Interviewer: The target is the chemotaxis response regulator protein-glutamate methylesterase CheB, from the Bacteroidota/Chlorobiota group.

Target sequence: MEKLNILVVDDSQSFREIITEFLKEQNEVGEVLTAKSGNEAIELLKKFLPNVILMDIVMPGLNGFETSEIIRKEHPLIPIIVLSGNEITDADEMVKKLNLNGYISKLNIMRELMPMIFKSIRKN

Starting nanobody, numbered sequentially: QVQLQESGGGLVQAGGSLRLSCTASGRTDSIYIMGWFRQAPGKDREFVAAIKLEFGISDNAGSVKGRFTISRDNAKNTVYLQMNSLKPEDTAVYYCAANTKLGSIAMEDFGYWGQGTQVTVSS

Computed backbone of the complex, before any changes:
């Protein structure tokens, strides 16, 4: 089985480290790359084809929805899962508007992340 | 250990379509990504499209987005490039390439290449 390659986009260094450590412990996961900003994520995608992008909403500069909109236009087939904290009152609407693959509260990430990833990549 | 054979190139009028095929043989179980690159006369080789074989996630260069589609048939160890709405600037030798490294689509990480197939688009 091909190992999953994941791009994590989040401006928090501590979150990037925690989620990377969690993901690398999963047998199904291969490479985990991180980006500290939307602009860095856009540049990485020129040379890296992940199976899924994990996109934090709140970031300085380009926020996660703005970044996702740019990425969806340039890479329409790469799944994007949005990660949210406590400020998600319109997350469902934006996920639908941008045709994204779902969202997960960071509070539930250890429990919900891998199932959501598999759901987003198993389209037939 | 991996051999790639392209087919489907040729001469086509602008606005027309072609489908390229690339069949892999040898140790194909080690291939994670297959893709297409092209090289026009006097220009550098450039990325066209790539697909991850098991899950089918794919990406295209901006210049061909909406016109070219990459797909795969894992039972035949074959990838296809459907090229629609062809333009004279699409004229190039198209190379199939395979990568045994996980997520990279950088040209330098593709270790296996076909011999290329000529596509010529006349105006």
């Amino acid at each position: 089985m091909e190992k999953l390659n994941i791009l994590v986009v989040d401006d928090s260094q501590s979150f990037r480290e925690i989620i990377t450590e969690f993901l690398k412990e999963q047998n199904e996961v291969g490479e985990v790359l991180t980006a500290k900003s939307g602009n860095e994520a856009i540049e990485l995608l020129k040379k890296f084809l992940p199976n899924v992008i994990l996109m934090d909403i709140v970031m300085p500069g380009l926020n996660g929805f703005e970044t996702s909109e740019i990425i969806r236009k340039e890479h329409p087939l790469i799944p994007i899962i949005v990660l949210s904290g406590n400020e998600i009152t319109d997350a469902d609407e934006m996920v639908k508007k941008l045709n994204l693959n779902g969202y997960i509260s960071k509070l539930n990430i250890m429990r919900e992340l891998m199932p959501m990833i598999f759901k987003s990549i198993r389209k037939n | 250990q991996v051999q790639l054979q392209e087919s489907g190139g040729g001469l086509v009028q602008a606005g027309g379509s072609l489908r390229l095929s690339c069949t892999a043989s040898g140790r194909t179980d080690s291939i994670y990504i297959m893709g297409w690159f092209r090289q026009a006369p006097g220009k550098d080789r450039e990325f066209v499209a790539a697909i991850k074989l098991e899950f089918g996630i794919s990406d295209n260069a901006g210049s061909v987005k909406g016109r070219f589609t990459i797909s795969r048939d894992n039972a035949k160890n074959t990838v296809y490039l459907q090229m629609n709405s062809l333009k004279p600037e699409d004229t190039a030798v198209y190379y199939c390439a395979a990568n045994t490294k996980l997520g990279s689509i950088a040209m330098e990480d593709f270790g296996y290449w076909g011999q290329g197939t000529q596509v010529t688009v006349s105006s």

Designer: Every structure and binding outcome here comes from prediction, and nothing is measured.

Interviewer: What happens with L53H and G103S?

Designer: The variant ranks lower, so the starting design remains the current lead. In that design, Leu53 in CDR2 grazes target Glu2, and Gly103 in CDR3 makes a backbone hydrogen bond with target Leu49. The model cannot place the variant reliably, so neither edit can be singled out.

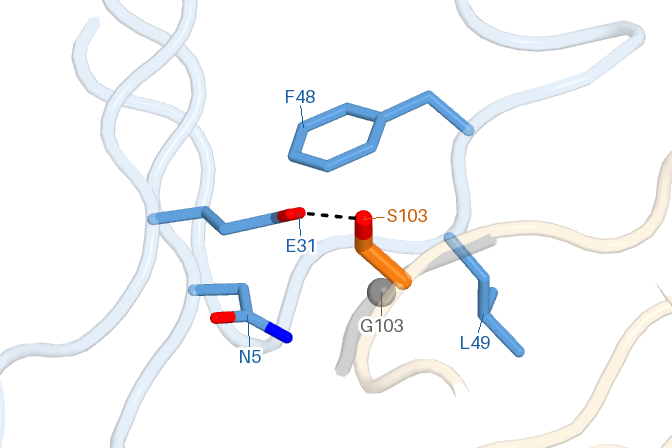
G103S near target Phe48 and Leu49, with the old side chain gray, the new one orange and target residues blue. Here and below, any dashes link polar atoms that lie close in one sampled model; the description keeps to bonds found in a majority of the models.

Interviewer: And S58K with E108S?

Designer: The predicted effect is negative, and the pose becomes uncertain. Binder Ser58, in CDR2, only brushes target Leu49 and Leu77, while Glu108 in CDR3 forms a salt bridge with target Lys47. Serine cannot supply that charge pairing, which may contribute.

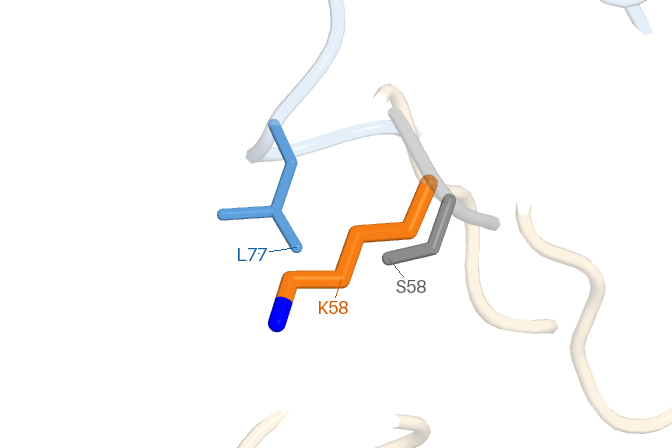
S58K beside target Leu77.

Interviewer: How about Y32L and D59P?

Designer: They come out behind in the prediction, without a dependable pose. Tyr32 in CDR1 rests against target Glu2, and Asp59 in CDR2 hydrogen-bonds to target His75. Proline lacks a polar side chain and constrains the backbone, though the leucine could also be responsible.

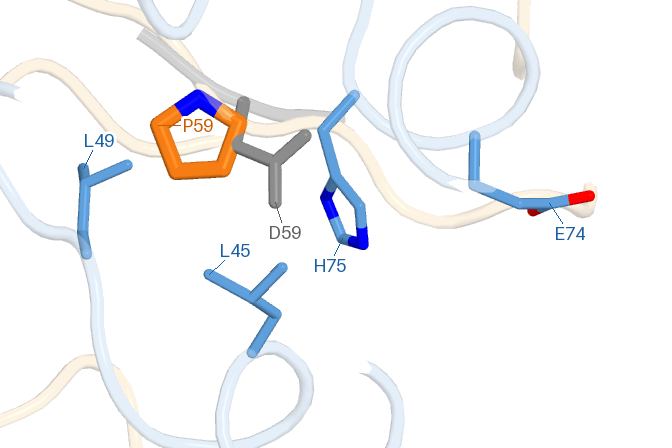
D59P overlaid on the earlier pose, near target Glu74 and His75.

Interviewer: What about Y32V and D59E?

Designer: This variant is less likely to bind, by the model, and its placement is unclear. Valine offers less surface toward target Glu2. Glutamate keeps the binder's negative charge but carries it farther out, perhaps too far for target His75.

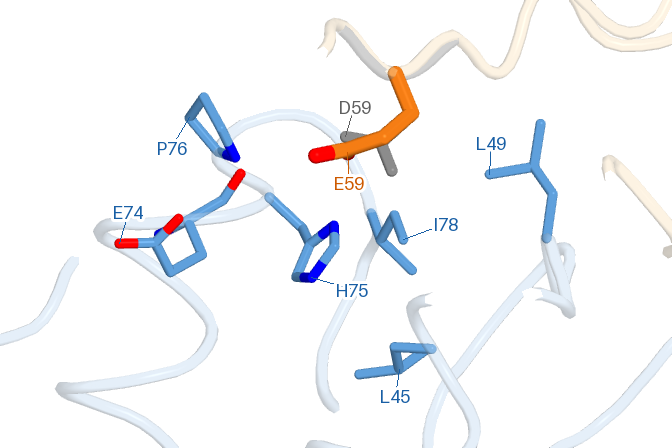
D59E overlaid on the earlier pose, near target His75 and Pro76.

Interviewer: What do F55V and S104G do?

Designer: They are predicted to destabilize the complex, and no reliable pose emerges. Phe55 in CDR2 lies against target Glu2, Leu4 and Ile121, a partly hydrophobic patch that valine may be too small to cover. Ser104 in CDR3 only skims target Lys47 and Phe48, but glycine could loosen the loop.

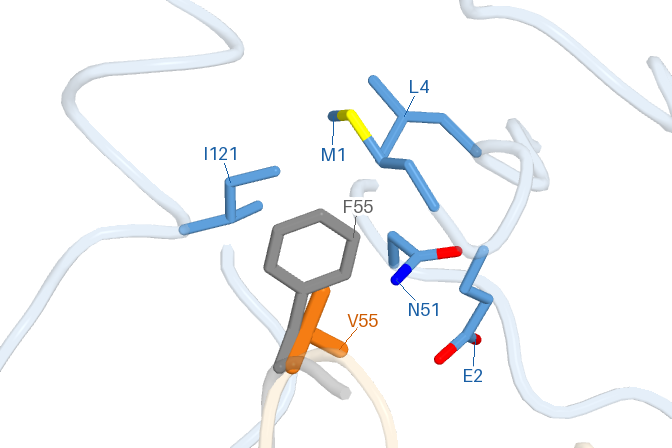
F55V overlaid on the earlier pose, near target Leu4 and Ile121.

Interviewer: And D59K with L102G?

Designer: That pair ranks lower, with no trustworthy pose. Lysine reverses the binder's charge beside target His75. Glycine removes a CDR3 side chain that lightly touches target Lys3, Asn5, Gly30 and Glu31. Either could matter.

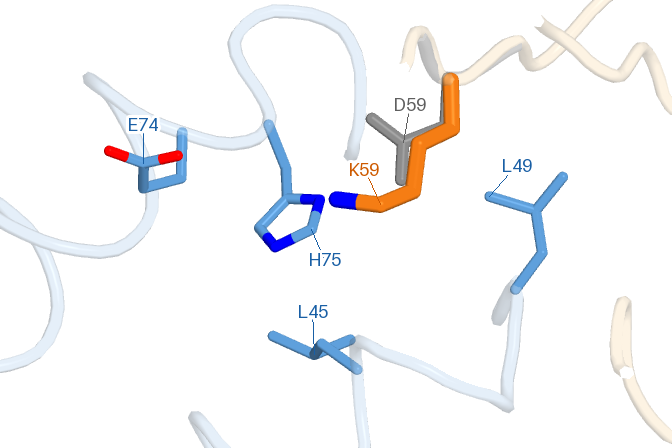
D59K overlaid on the earlier pose, near target Glu74 and His75.

Interviewer: How do Y32L and G103N fare?

Designer: They come out behind in the prediction. The binder gives up its aromatic ring at target Glu2 and adds a polar side chain by target Leu49. With the pose unresolved, contacts cannot explain the drop.

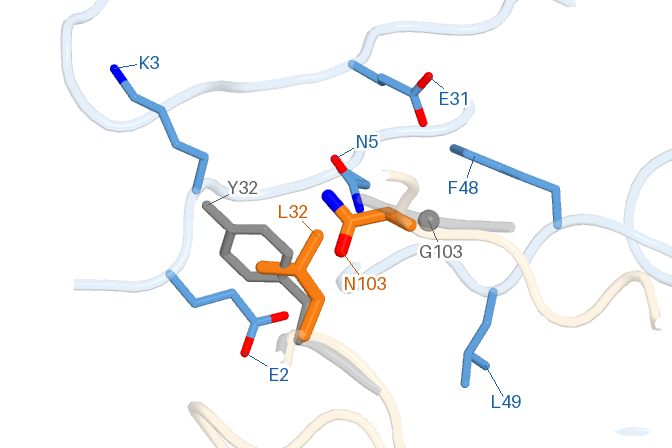
G103N and Y32L overlaid on the earlier pose, near target Glu2 and Leu49.

Interviewer: What about F55L and G103M?

Designer: The variant ranks about level, so the current lead stays. Binder Met103 keeps the backbone bond to target Leu49 and spreads across target Asn5, Glu31, Leu33 and Phe48 through Pro50, so glycine is not essential there. Binder Leu55 retains target Glu2 but loses Leu4 and Ile121. The gains and losses may cancel.

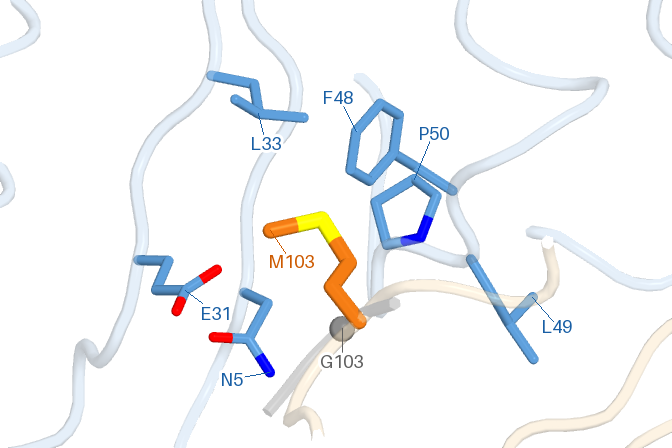
G103M among target Leu33, Phe48, Leu49 and Pro50.

Interviewer: And K52Y with G103I?

Designer: The predicted effect is negative, leaving the pose in doubt. Lys52 in CDR2 forms a salt bridge with target Glu2 and hydrogen-bonds to the backbone of target Leu49. Tyrosine removes that charge, and branched isoleucine may fit the binder's CDR3 less easily than flexible methionine.

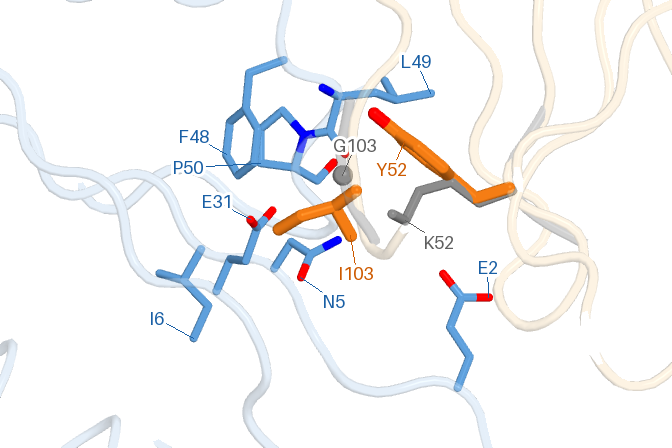
G103I and K52Y overlaid on the earlier pose, near target Glu2 and Leu49.

Interviewer: What comes of Y32K and E54Y?

Designer: The variant is far more likely to bind, by the model, and becomes the current lead. Glu54 in CDR2 hydrogen-bonds with target Glu2 but puts like charges close together. Tyrosine gives up those bonds and removes the repulsion while still contacting target Met1 and Glu2. Binder Lys32 only grazes that glutamate, and binder Lys52 trades its salt bridge for a hydrogen bond to target Asn51. Charge relief is a plausible cause, though the edits are not separated.

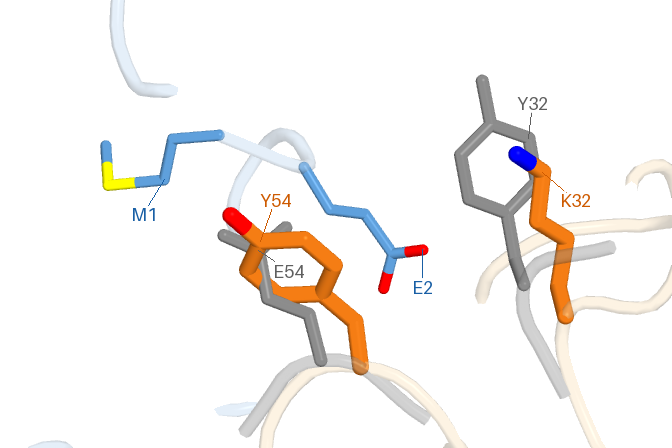
E54Y and Y32K beside target Met1 and Glu2.

Interviewer: From there, what about Y54F and D59E?

Designer: They rank far lower, and the model finds no convincing pose. Phenylalanine removes the binder's hydroxyl near target Met1 and Glu2, while glutamate lengthens the side chain bonding to target His75. D59E has appeared in another losing pair, which makes it suspect without clearing Y54F.

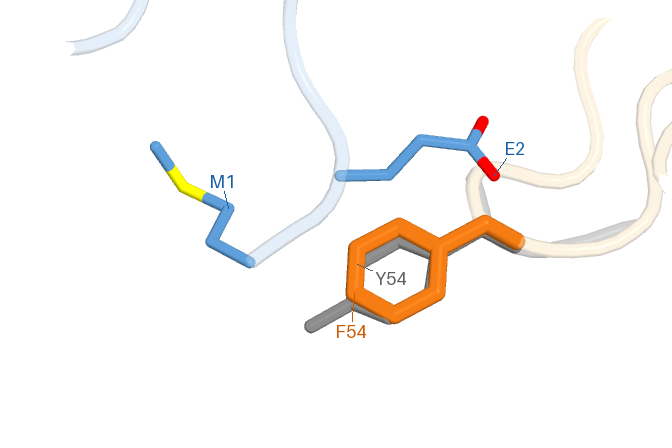
Y54F overlaid on the earlier pose, near target Met1 and Glu2.

Interviewer: And F55W with L102D?

Designer: They are predicted to stabilize the complex, and both enter the current lead. Binder Trp55 keeps phenylalanine's contacts with target Met1, Glu2, Leu4 and Ile121, adds Asn51, and hydrogen-bonds to the backbone of target Lys3. Binder Asp102 loses leucine's packing and backbone bond to target Asn5, while binder Lys32 gains a salt bridge with target Glu2. The broader ring may help, but its share is unknown.

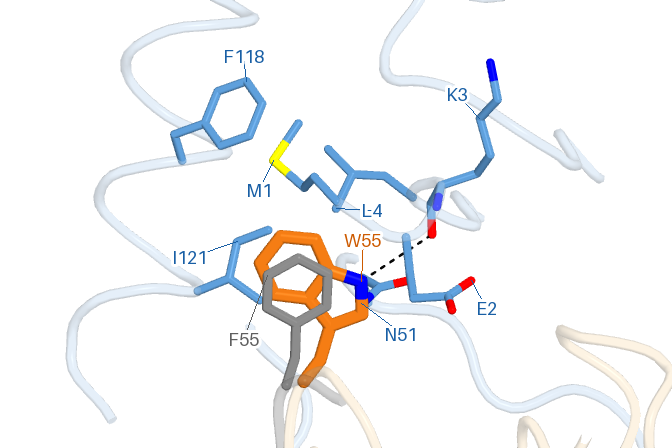
F55W among target Lys3, Leu4, Asn51 and Ile121.

Interviewer: What happens with D102E and I105P?

Designer: The predicted effect is strongly negative, with no settled pose. Ile105 in CDR3 lies along target Lys46 through Leu49 and shares a backbone hydrogen bond with Lys47. Proline has no amide hydrogen and could disrupt that pairing. Binder Asp102 makes only faint contact, so I105P seems the likelier cause.

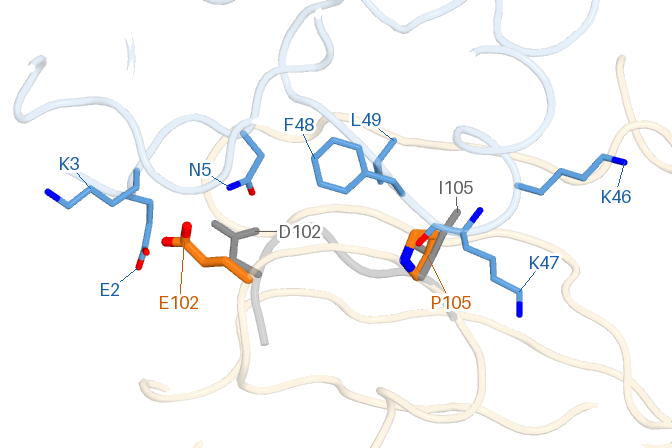
I105P and D102E overlaid on the earlier pose, near target Asn5 and Lys47.

Interviewer: How about K32Y and D102S?

Designer: They come out far behind in the prediction, and the placement is unreliable. Restoring tyrosine removes the binder's positive charge paired with target Glu2. Serine replaces an aspartate that scarcely meets target Lys3, Asn5 and Glu31, so the lysine looks like the greater loss.

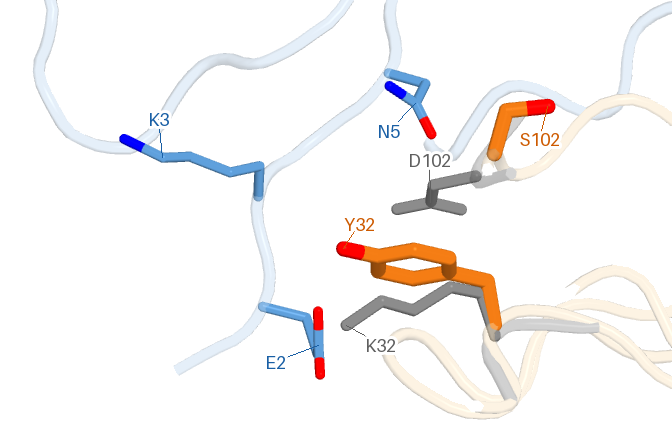
K32Y and D102S overlaid on the earlier pose, near target Glu2 and Asn5.

Interviewer: And I57L with D102S?

Designer: This variant ranks higher and becomes the current lead. In CDR2, Leu57 keeps isoleucine's contact with target Asn51 but exchanges target Ile121 for Leu49 and Leu77, suitable hydrophobic partners. Binder Ser102 hydrogen-bonds to target Asn5 through both backbone and side chain, although binder Trp55 loses its bond to target Lys3. Serine's compatibility here points further toward K32Y in the previous trial.

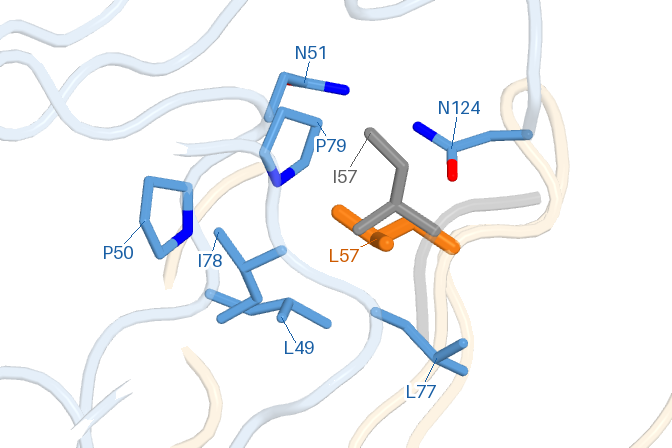
I57L among target Leu49, Asn51 and Leu77.

Interviewer: What do S102L and E108D do?

Designer: The variant is far less likely to bind, by the model. Binder Leu102 contacts target Glu2, Lys3 and Asn5 and keeps its backbone bond, but loses serine's side-chain bond. Binder Glu108 only brushes target Lys47 by now, and the shorter aspartate makes no lasting contact. Binder Lys32 also loses its salt bridge. Earlier leads carry Leu102, so any harm from it probably depends on its surroundings.

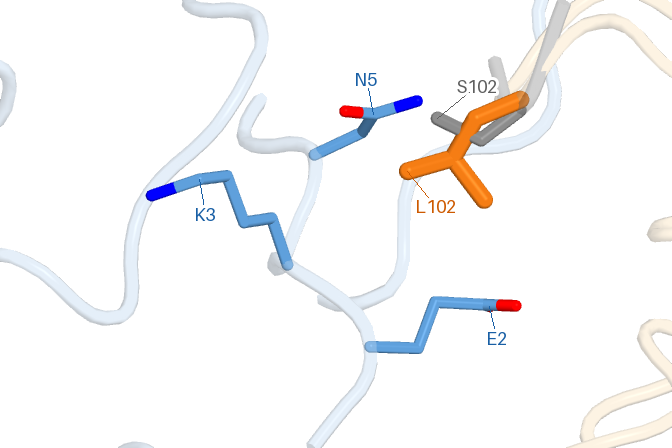
S102L beside target Glu2, Lys3 and Asn5.

Interviewer: What about K52R and L57M?

Designer: They are predicted to destabilize the complex greatly, and the pose is uncertain. Binder Lys52 and Leu57 both contact target Leu49 and Asn51, with the lysine bonding to the backbone of Leu49. Arginine keeps the charge and methionine the hydrophobicity, so shape may matter in this shared space.

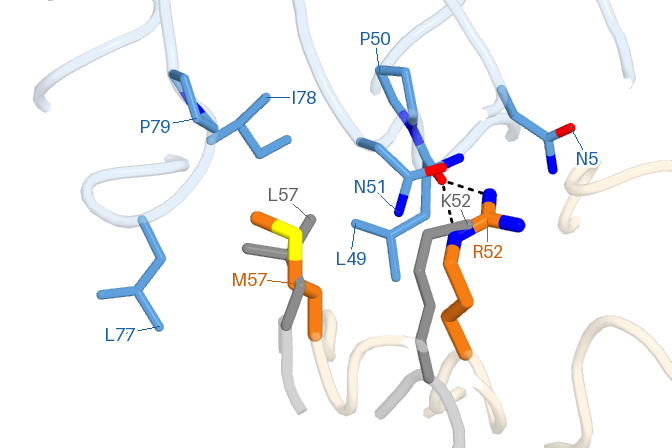
L57M and K52R near target Leu49, Asn51 and Leu77.

Interviewer: And D59W with A106G?

Designer: They rank far lower, with no dependable placement. Tryptophan replaces the binder's small acidic partner for target His75 with a bulky ring. Ala106 in CDR3 touches target Lys47 and pairs with its backbone, and glycine may make that stretch too flexible.

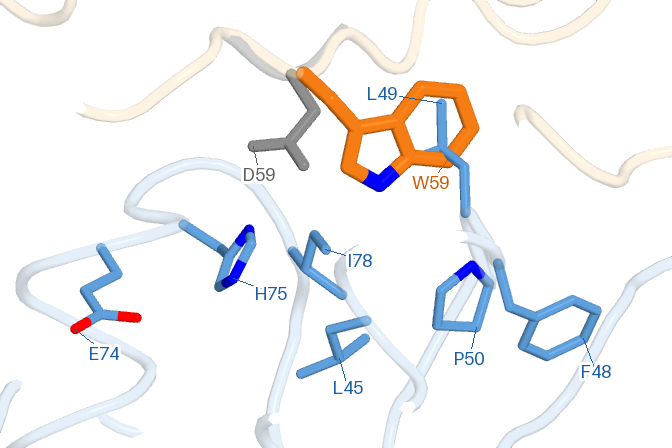
D59W overlaid on the earlier pose, near target Leu49 and His75.

Interviewer: Which design is best overall?

Designer: The one carrying Y32K, E54Y, F55W, I57L and L102S. It ranks far higher than the start, and its predicted interface is confident.

Final sequence: QVQLQESGGGLVQAGGSLRLSCTASGRTDSIKIMGWFRQAPGKDREFVAAIKLYWGLSDNAGSVKGRFTISRDNAKNTVYLQMNSLKPEDTAVYYCAANTKSGSIAMEDFGYWGQGTQVTVSS

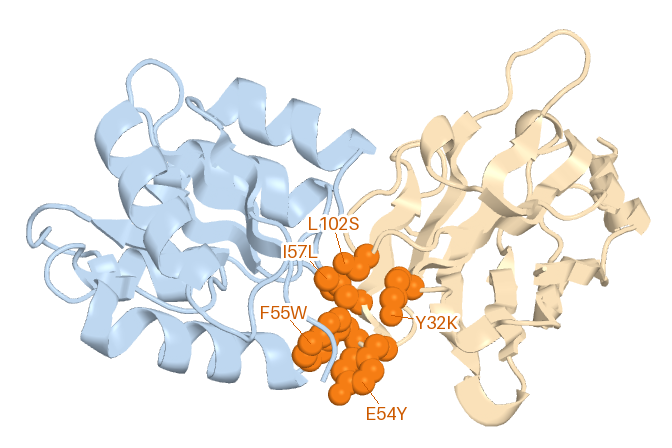
The final complex, with the target pale blue, the binder pale orange and side chains that differ from the start as orange spheres.

Interviewer: What does this target want from a binder?

Designer: Around target Met1 and Glu2, the predictions favor a positive charge at binder position 32 and a neutral aromatic, tyrosine, at 54. They favor a large ring at binder position 55, reaching target Leu4 and Ile121, and binder Lys52 and Leu57 against target Leu49 and Asn51. Binder Asp59 holds target His75, while framework Lys65 bonds to the backbone of target Lys73.

In CDR3, the predictions favor a small polar residue at 102 for target Asn5, and backbone pairing from binder Gly103, Ile105 and Ala106 to target Leu49 and Lys47.

They weigh against an acid at binder position 54, shrinking 55, proline at 105, and replacing Lys52 or Asp59, even conservatively. Every edit comes paired with another, so these individual preferences remain inferences.